# Designing a minibinder for an HTH arsR-type domain-containing protein

A glutamate just after a proline, near the start of a helix, was the landmark of this site on the target, an HTH arsR-type domain-containing protein. The starting design faced it with a 69-residue, three-helix minibinder.

Target sequence: MVQKRDNMELGIVGLLLKADNHVRGIAKKLDESHSTVLRKLNSLTKENVVDSRREGKNKIFFLKDNFFSRSYILQAELHKLAKLLRRHPELGVIFEEILKKTDEGLIVLFGSYAKGLAKKGSDIDIYIETKSRNIKKIIEGIHSKINVKIGTFDVKSPLIKEIIKDHVIIRGIEVFYEKQILE

Starting binder: MTAAEMLAAENEILALLSQGRIEEARAAFVRLWRALHGNDGGEDSEEEREEEDDRWEIVVEFHRRRRRQ

Here is the predicted structure of the unmutated complex.
């Protein structure tokens, strides 16, 4: 790790990037104890990374939008990539080749691999922010399972909404979040 | 296992494949896979072995296509 960060803290941040949640929901998704997750959420609150609100009787945690949370968000996205590559080491050589074959600034894994649902025969779904059909052809040539989607990062489109919801960023974490702000 | 160790293991697998040492490359891939997924030895299922083989085949196709370029 570049900084000493608790992997559970980054997992919590990753979940809160997808949706606000209460301690029980976070603990279930991480397969961790309620008390452990609450302790980590309290630590993140003291560091000004998360905050909470009440919805009925539930205390709902969410990520703050400030300079303190920015580093945790970038680390959480990198943690997702590291976790994916540990689960699917065969993707490491493929991603390395993708990065060699194109300089496009935003490259994102989505679909079953990003959701943790990949099975025998699953496609490797890659989004590249480009208009170049040539880049699509080059990248799909790396492996028969690679399926490339190209196009403008339009937050209103069903494809981009799916990608925002479930993704692993290969290149362009800051670009990914900047484009969501401008929309 | 560190990111550097993972990269070195993957490069070893590809190097063995390039030398035609298929069984050694497969053994190296299995070691990497088990190091990453918990090598508890007594818990192997038919599904886990099938998944290993499926992932190995992804690496083999990658290598084959890379050589033809």

That glutamate was target E90. Every residue named here with a number above 69 belongs to the target, and the rest belong to the binder. All structures and outcomes were computed from models of the interface, and none was measured. Each trial was built on the best design so far, the incumbent, and compared with it.

## Binder helix 3, from E90 to the H143 loop

Trial 1 was V59->I, which in silico lowered affinity sharply. V59 had packed against target E90, while the variant could not be placed on the target with confidence. Isoleucine adds only a methylene, and the contacts did not explain so large a drop.

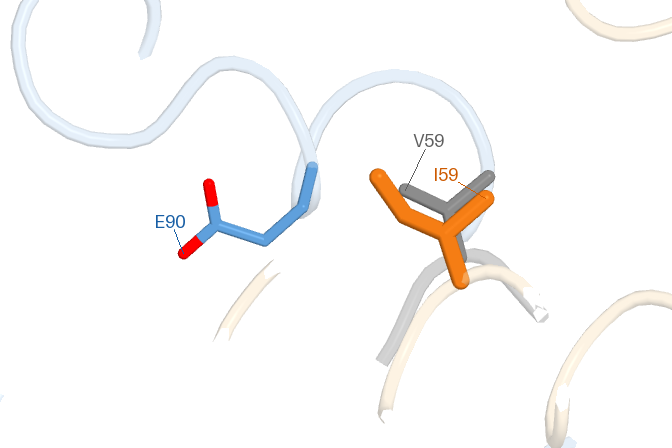
V59->I laid onto the earlier pose beside E90, with the old side chain gray, the new one orange and target residues blue. Each close-up shows one of several predicted models, with close polar atoms joined by dashes; the text counts only contacts that most of the models share.

For V59->H, in trial 2, we'd expect binding far weaker than the incumbent's. Again no reliable pose emerged. A polar ring may have been a poor substitute for a small aliphatic group against E90.

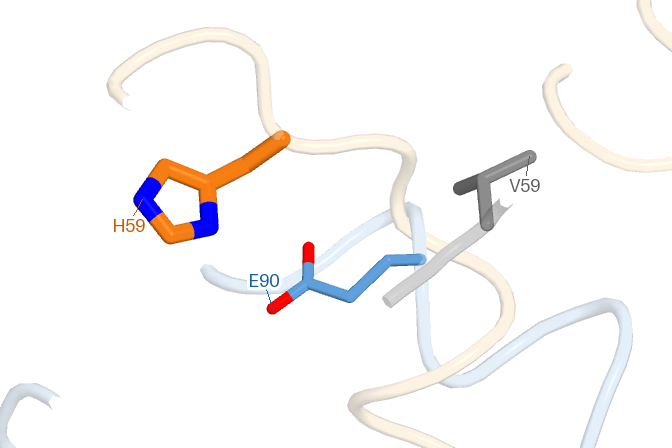
V59->H laid onto the earlier pose beside target E90.

With R65->E + Q69->S in trial 3, predicted binding appeared diminished. R65 had hydrogen-bonded to the G141 backbone and lain against H143 and S144, while Q69 had hydrogen-bonded to K101. Glutamate cannot donate arginine's hydrogen bond, but the pose was uncertain and neither replacement could be blamed individually.

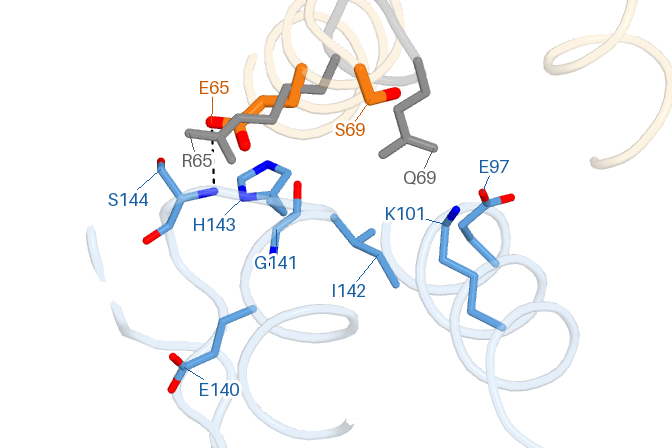
R65->E + Q69->S near target K101, G141, H143 and S144.

The I58->P variant of trial 4 was predicted to bind much worse. I58 had packed against E90, H143 and K145, with a backbone hydrogen bond to H143. The variant had no dependable pose, plausibly because proline both disturbed the helix and offered less packing surface.

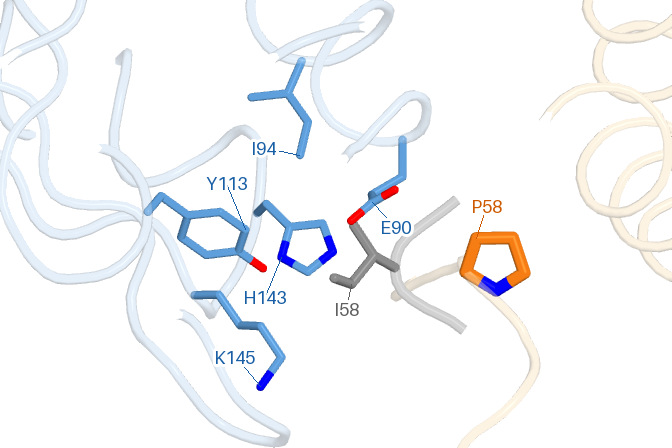
I58->P laid onto the earlier pose near target E90, H143 and K145.

If F62->L was made, as in trial 5, the binder was expected to bind far worse. The phenyl ring had reached V93, I94, E97 and I142. Leucine gave no convincing pose, suggesting that hydrophobicity alone was insufficient and that the ring's breadth mattered.

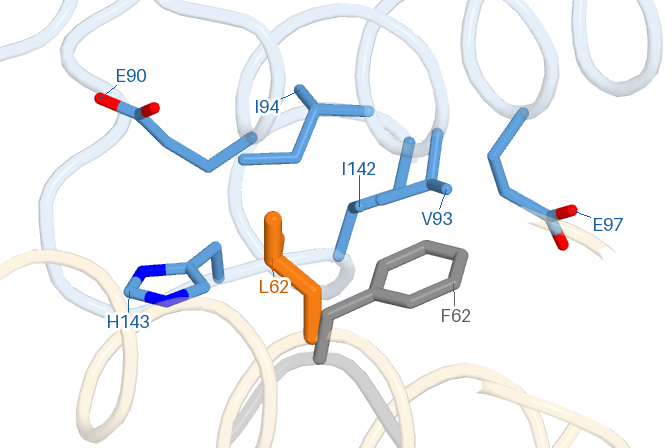
F62->L laid onto the earlier pose among target V93, I94, E97 and I142.

Trial 6, E10->D + R55->I, reduced computed affinity steeply. E10 had rested on V93, while R55 had made a salt bridge with E90 and a hydrogen bond to Y113. The variant's placement was unreliable. Losing the positive charge was a plausible cause, though the shorter acid at position 10 could also have contributed.

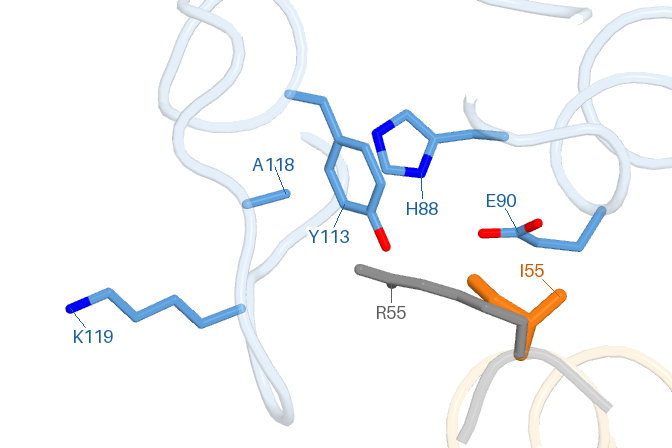
R55->I laid onto the earlier pose near target H88, E90 and Y113.

For trial 7, M1->G + D54->G + E61->P + Q69->M, expected binding was much weaker. M1 had grazed R86, D54 had lain against K120, E61 had hydrogen-bonded to S144, and Q69 to K101. No trustworthy pose remained. Glycine and proline both tend to destabilize helices, but the replacements could not be separated.

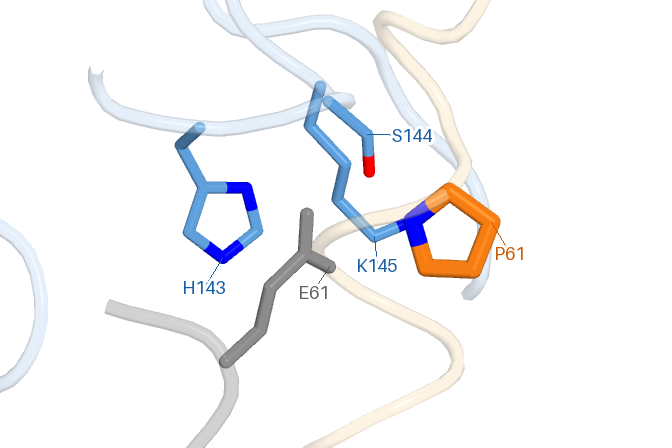
E61->P laid onto the earlier pose beside target H143, S144 and K145.

In the presence of D54->S + R55->K, trial 8, modelled binding appeared enhanced. S54 still packed against K120. K55 kept the E90 salt bridge and hydrogen-bonded to H88 instead of Y113, and binder H37 gained a hydrogen bond to the R86 backbone. Lysine may have fitted this spot better, although serine could share the credit. Both were carried forward.

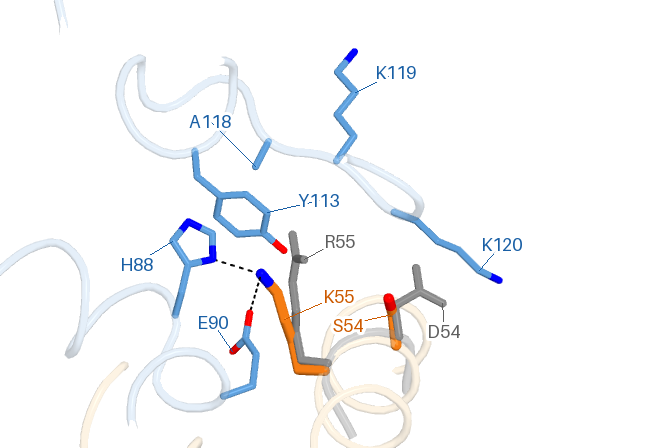
D54->S + R55->K near target H88, E90, Y113 and K120.

## Helices 1 and 3 around P89 and E90

The E10->L variant in trial 9 was predicted to bind better. E10 had lain on G92 and V93, whereas leucine packed on P89 and V93, and binder M6 also reached P89. This nonpolar patch probably preferred a hydrocarbon to a carboxylate. L10 joined the incumbent.

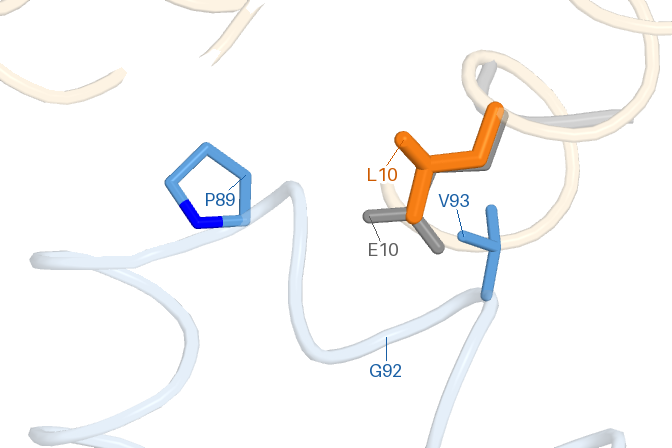
E10->L beside target P89, G92 and V93.

When V59->I was made again in trial 10, the binder was expected to bind better, and the replacement was kept. Isoleucine packed on E90 just as valine had, so the contacts offered no explanation. The reversal from trial 1 suggested that its effect depended on the intervening changes, or on how securely the complex was modelled.

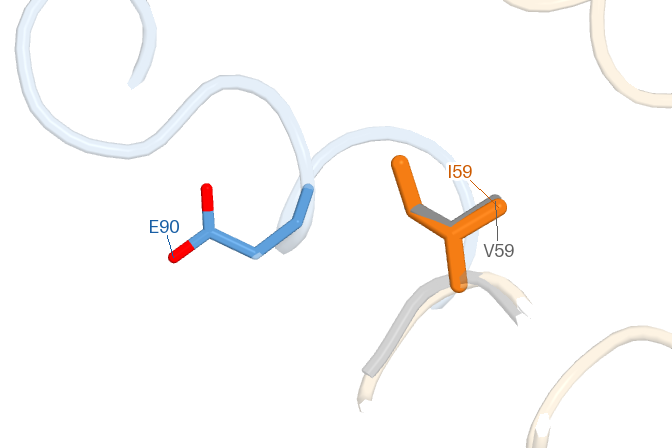
V59->I next to target E90.

In silico, A3->L + L7->R + S18->A + I22->K raised affinity in trial 11. L3 reached A82 and L85, where alanine had made no lasting contact. R7 formed a salt bridge with E96, which leucine had only brushed. Positions 18 and 22 stayed clear of the target. The new packing and charge pairing were the likeliest contributors, though neither was isolated, and all four replacements were kept.

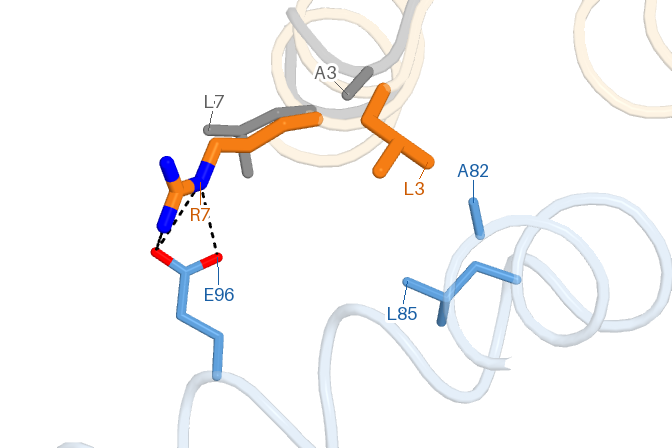
A3->L + L7->R with target A82, L85 and E96.

For K55->M, in trial 12, we'd expect binding weaker than the incumbent's. Methionine packed on P89 and E90 but gave up the E90 salt bridge and the hydrogen bonds to H88 and the R87 backbone. Binder W33 also left P89. Those losses apparently outweighed both a new bridge from binder E57 to K120 and relief from the positive charge near R87.

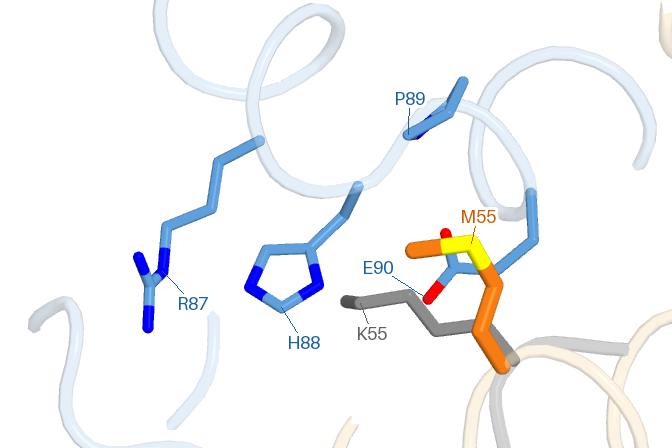
K55->M near target R87, H88, P89 and E90.

## The H143 loop and the binder's tail

With E61->N in trial 13, predicted binding appeared greatly diminished. E61 had packed against H143 and S144 and hydrogen-bonded to both the backbone and side chain of S144. Asparagine only skimmed H143, probably being too short, and binder M6 and L10 slipped off P89.

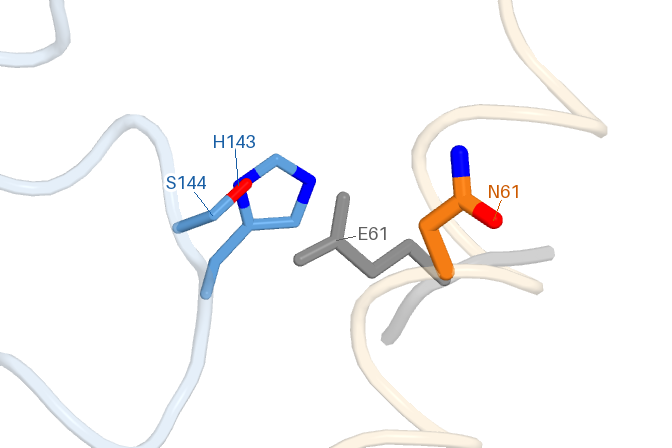
E61->N beside target H143 and S144.

The E61->Y variant of trial 14 was also predicted to bind much worse. Tyrosine packed on H143 and S144 but made neither hydrogen bond, and binder F62 lost contact with I94. Together with the asparagine result, this suggested that the loop needed glutamate's particular reach and hydrogen-bond acceptors.

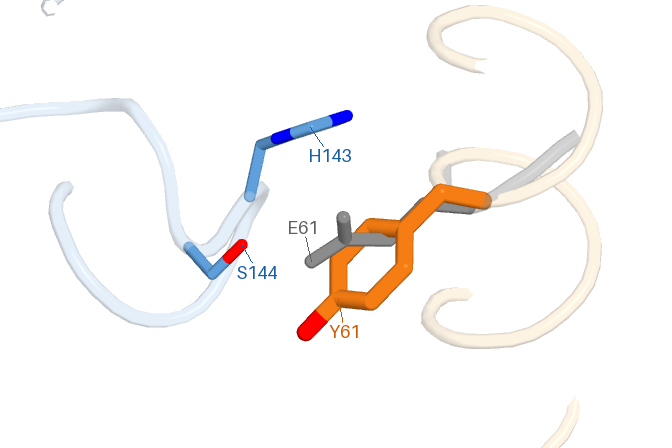
E61->Y against target H143 and S144.

If Q69->N was made, as in trial 15, the binder was expected to bind about equally well. By then Q69 made only glancing contact with K101 and G141, so little was apparently lost when asparagine made none. The incumbent stayed.

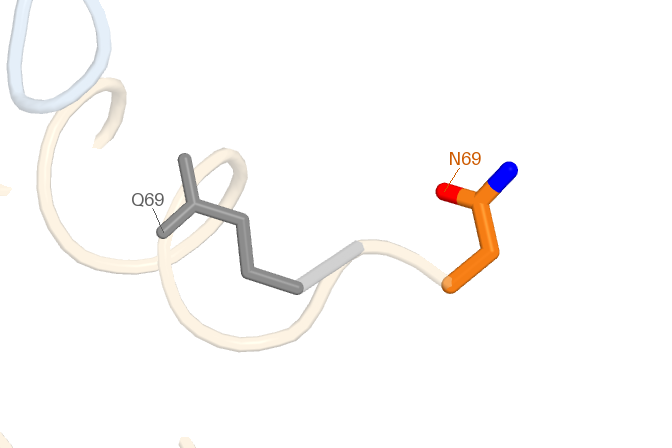
Q69->N, with the old binder laid onto the new pose and no target residue close enough to draw.

## Helix 1, position 58 and the K101 edge

Trial 16, L3->I + I58->G, lowered computed affinity severely. I3 retained leucine's packing on A82 and L85 and added L81. G58 lost the packing on E90 and H143 along with the backbone hydrogen bond. That made glycine the likelier cause, although it was not tested alone.

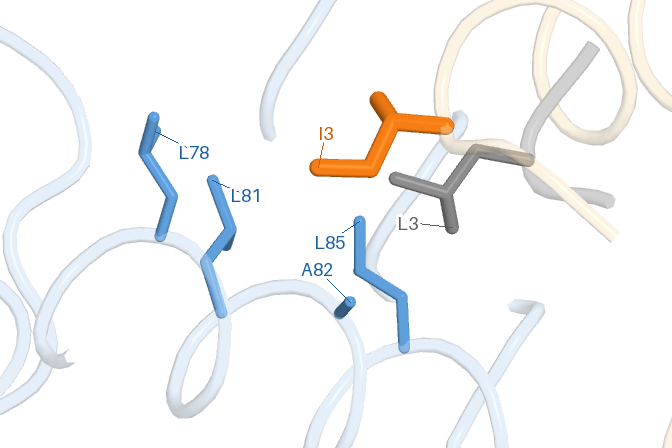
L3->I near target L81, A82 and L85.

For L10->F + I58->E, in trial 17, expected binding was far weaker. F10 kept leucine's contacts and extended to L85 and E96. E58 still touched E90, hydrogen-bonded to H143 and formed a salt bridge with K145, but binder E61 lost its bond to the S144 backbone. Placing an acid against E90 may have been costly, or the ring too bulky. Extra contacts did not guarantee a better prediction.

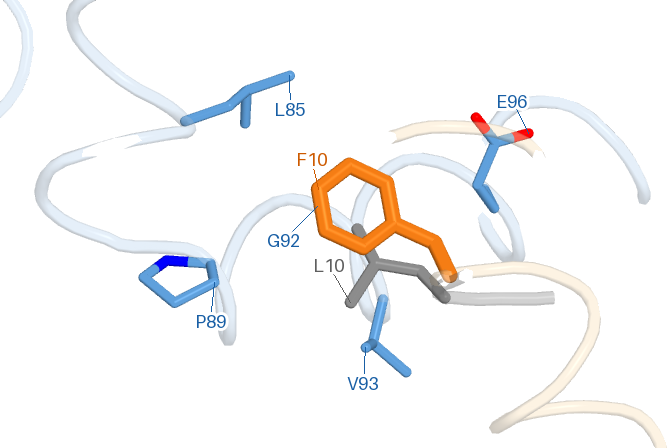
L10->F, with the old binder laid onto the new pose, near target L85, P89, G92, V93 and E96.

In the presence of Q69->E, trial 18, modelled binding appeared essentially unaffected. Where glutamine had hardly touched the target, glutamate formed a salt bridge with K101 but also approached the negative charge of E97. The effects may have cancelled, or mattered little at a chain end. Q69 was retained.

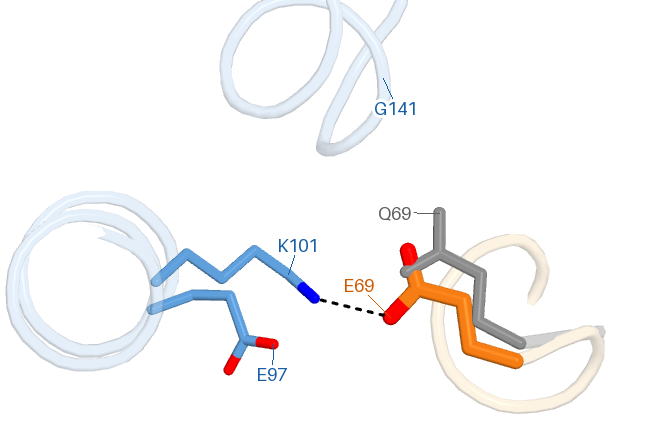
Q69->E near target E97, K101 and G141.

## What this target wants from a binder

The best design came from trial 11 and carried A3->L + L7->R + E10->L + S18->A + I22->K + D54->S + R55->K + V59->I. It was predicted to bind far better than the starting design, with a confidently modelled interface.

Final binder: MTLAEMRAALNEILALLAQGRKEEARAAFVRLWRALHGNDGGEDSEEEREEEDSKWEIIVEFHRRRRRQ

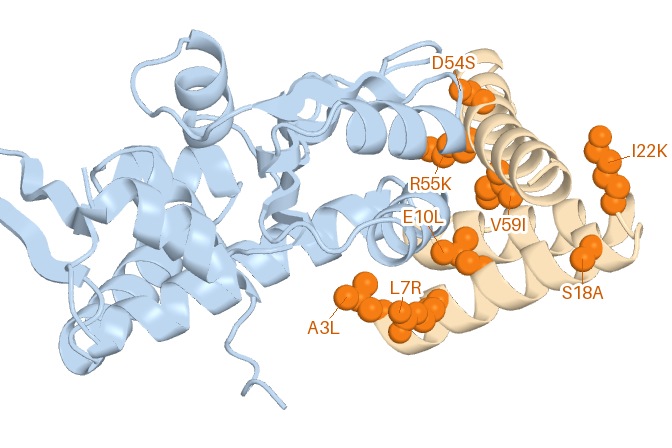
The final complex, with the target pale blue, the binder pale orange and side chains that differ from the start as orange spheres.

Along helix 3, the predictions favored lysine at 55 to pair with target E90, isoleucine at 58 against E90 and H143, glutamate at 61 to hydrogen-bond with S144, and phenylalanine at 62 over V93, I94 and I142. Isoleucine at 59 helped only in the later background. Arginine at 65 bonded to the G141 backbone, though it was never tested alone.

On helix 1, they favored leucine at 10 over P89 and V93 and, as part of a group, leucine at 3 against A82 and L85 and arginine at 7 opposite E96. Binder M6, L14, W33 and L36 supplied further packing but were never varied, while position 69 tolerated both asparagine and glutamate.

The predictions argued against removing the charge at 55, losing the hydrogen bonds at 61, shrinking the side chain at 62, or putting proline or glycine into the binding face of helix 3.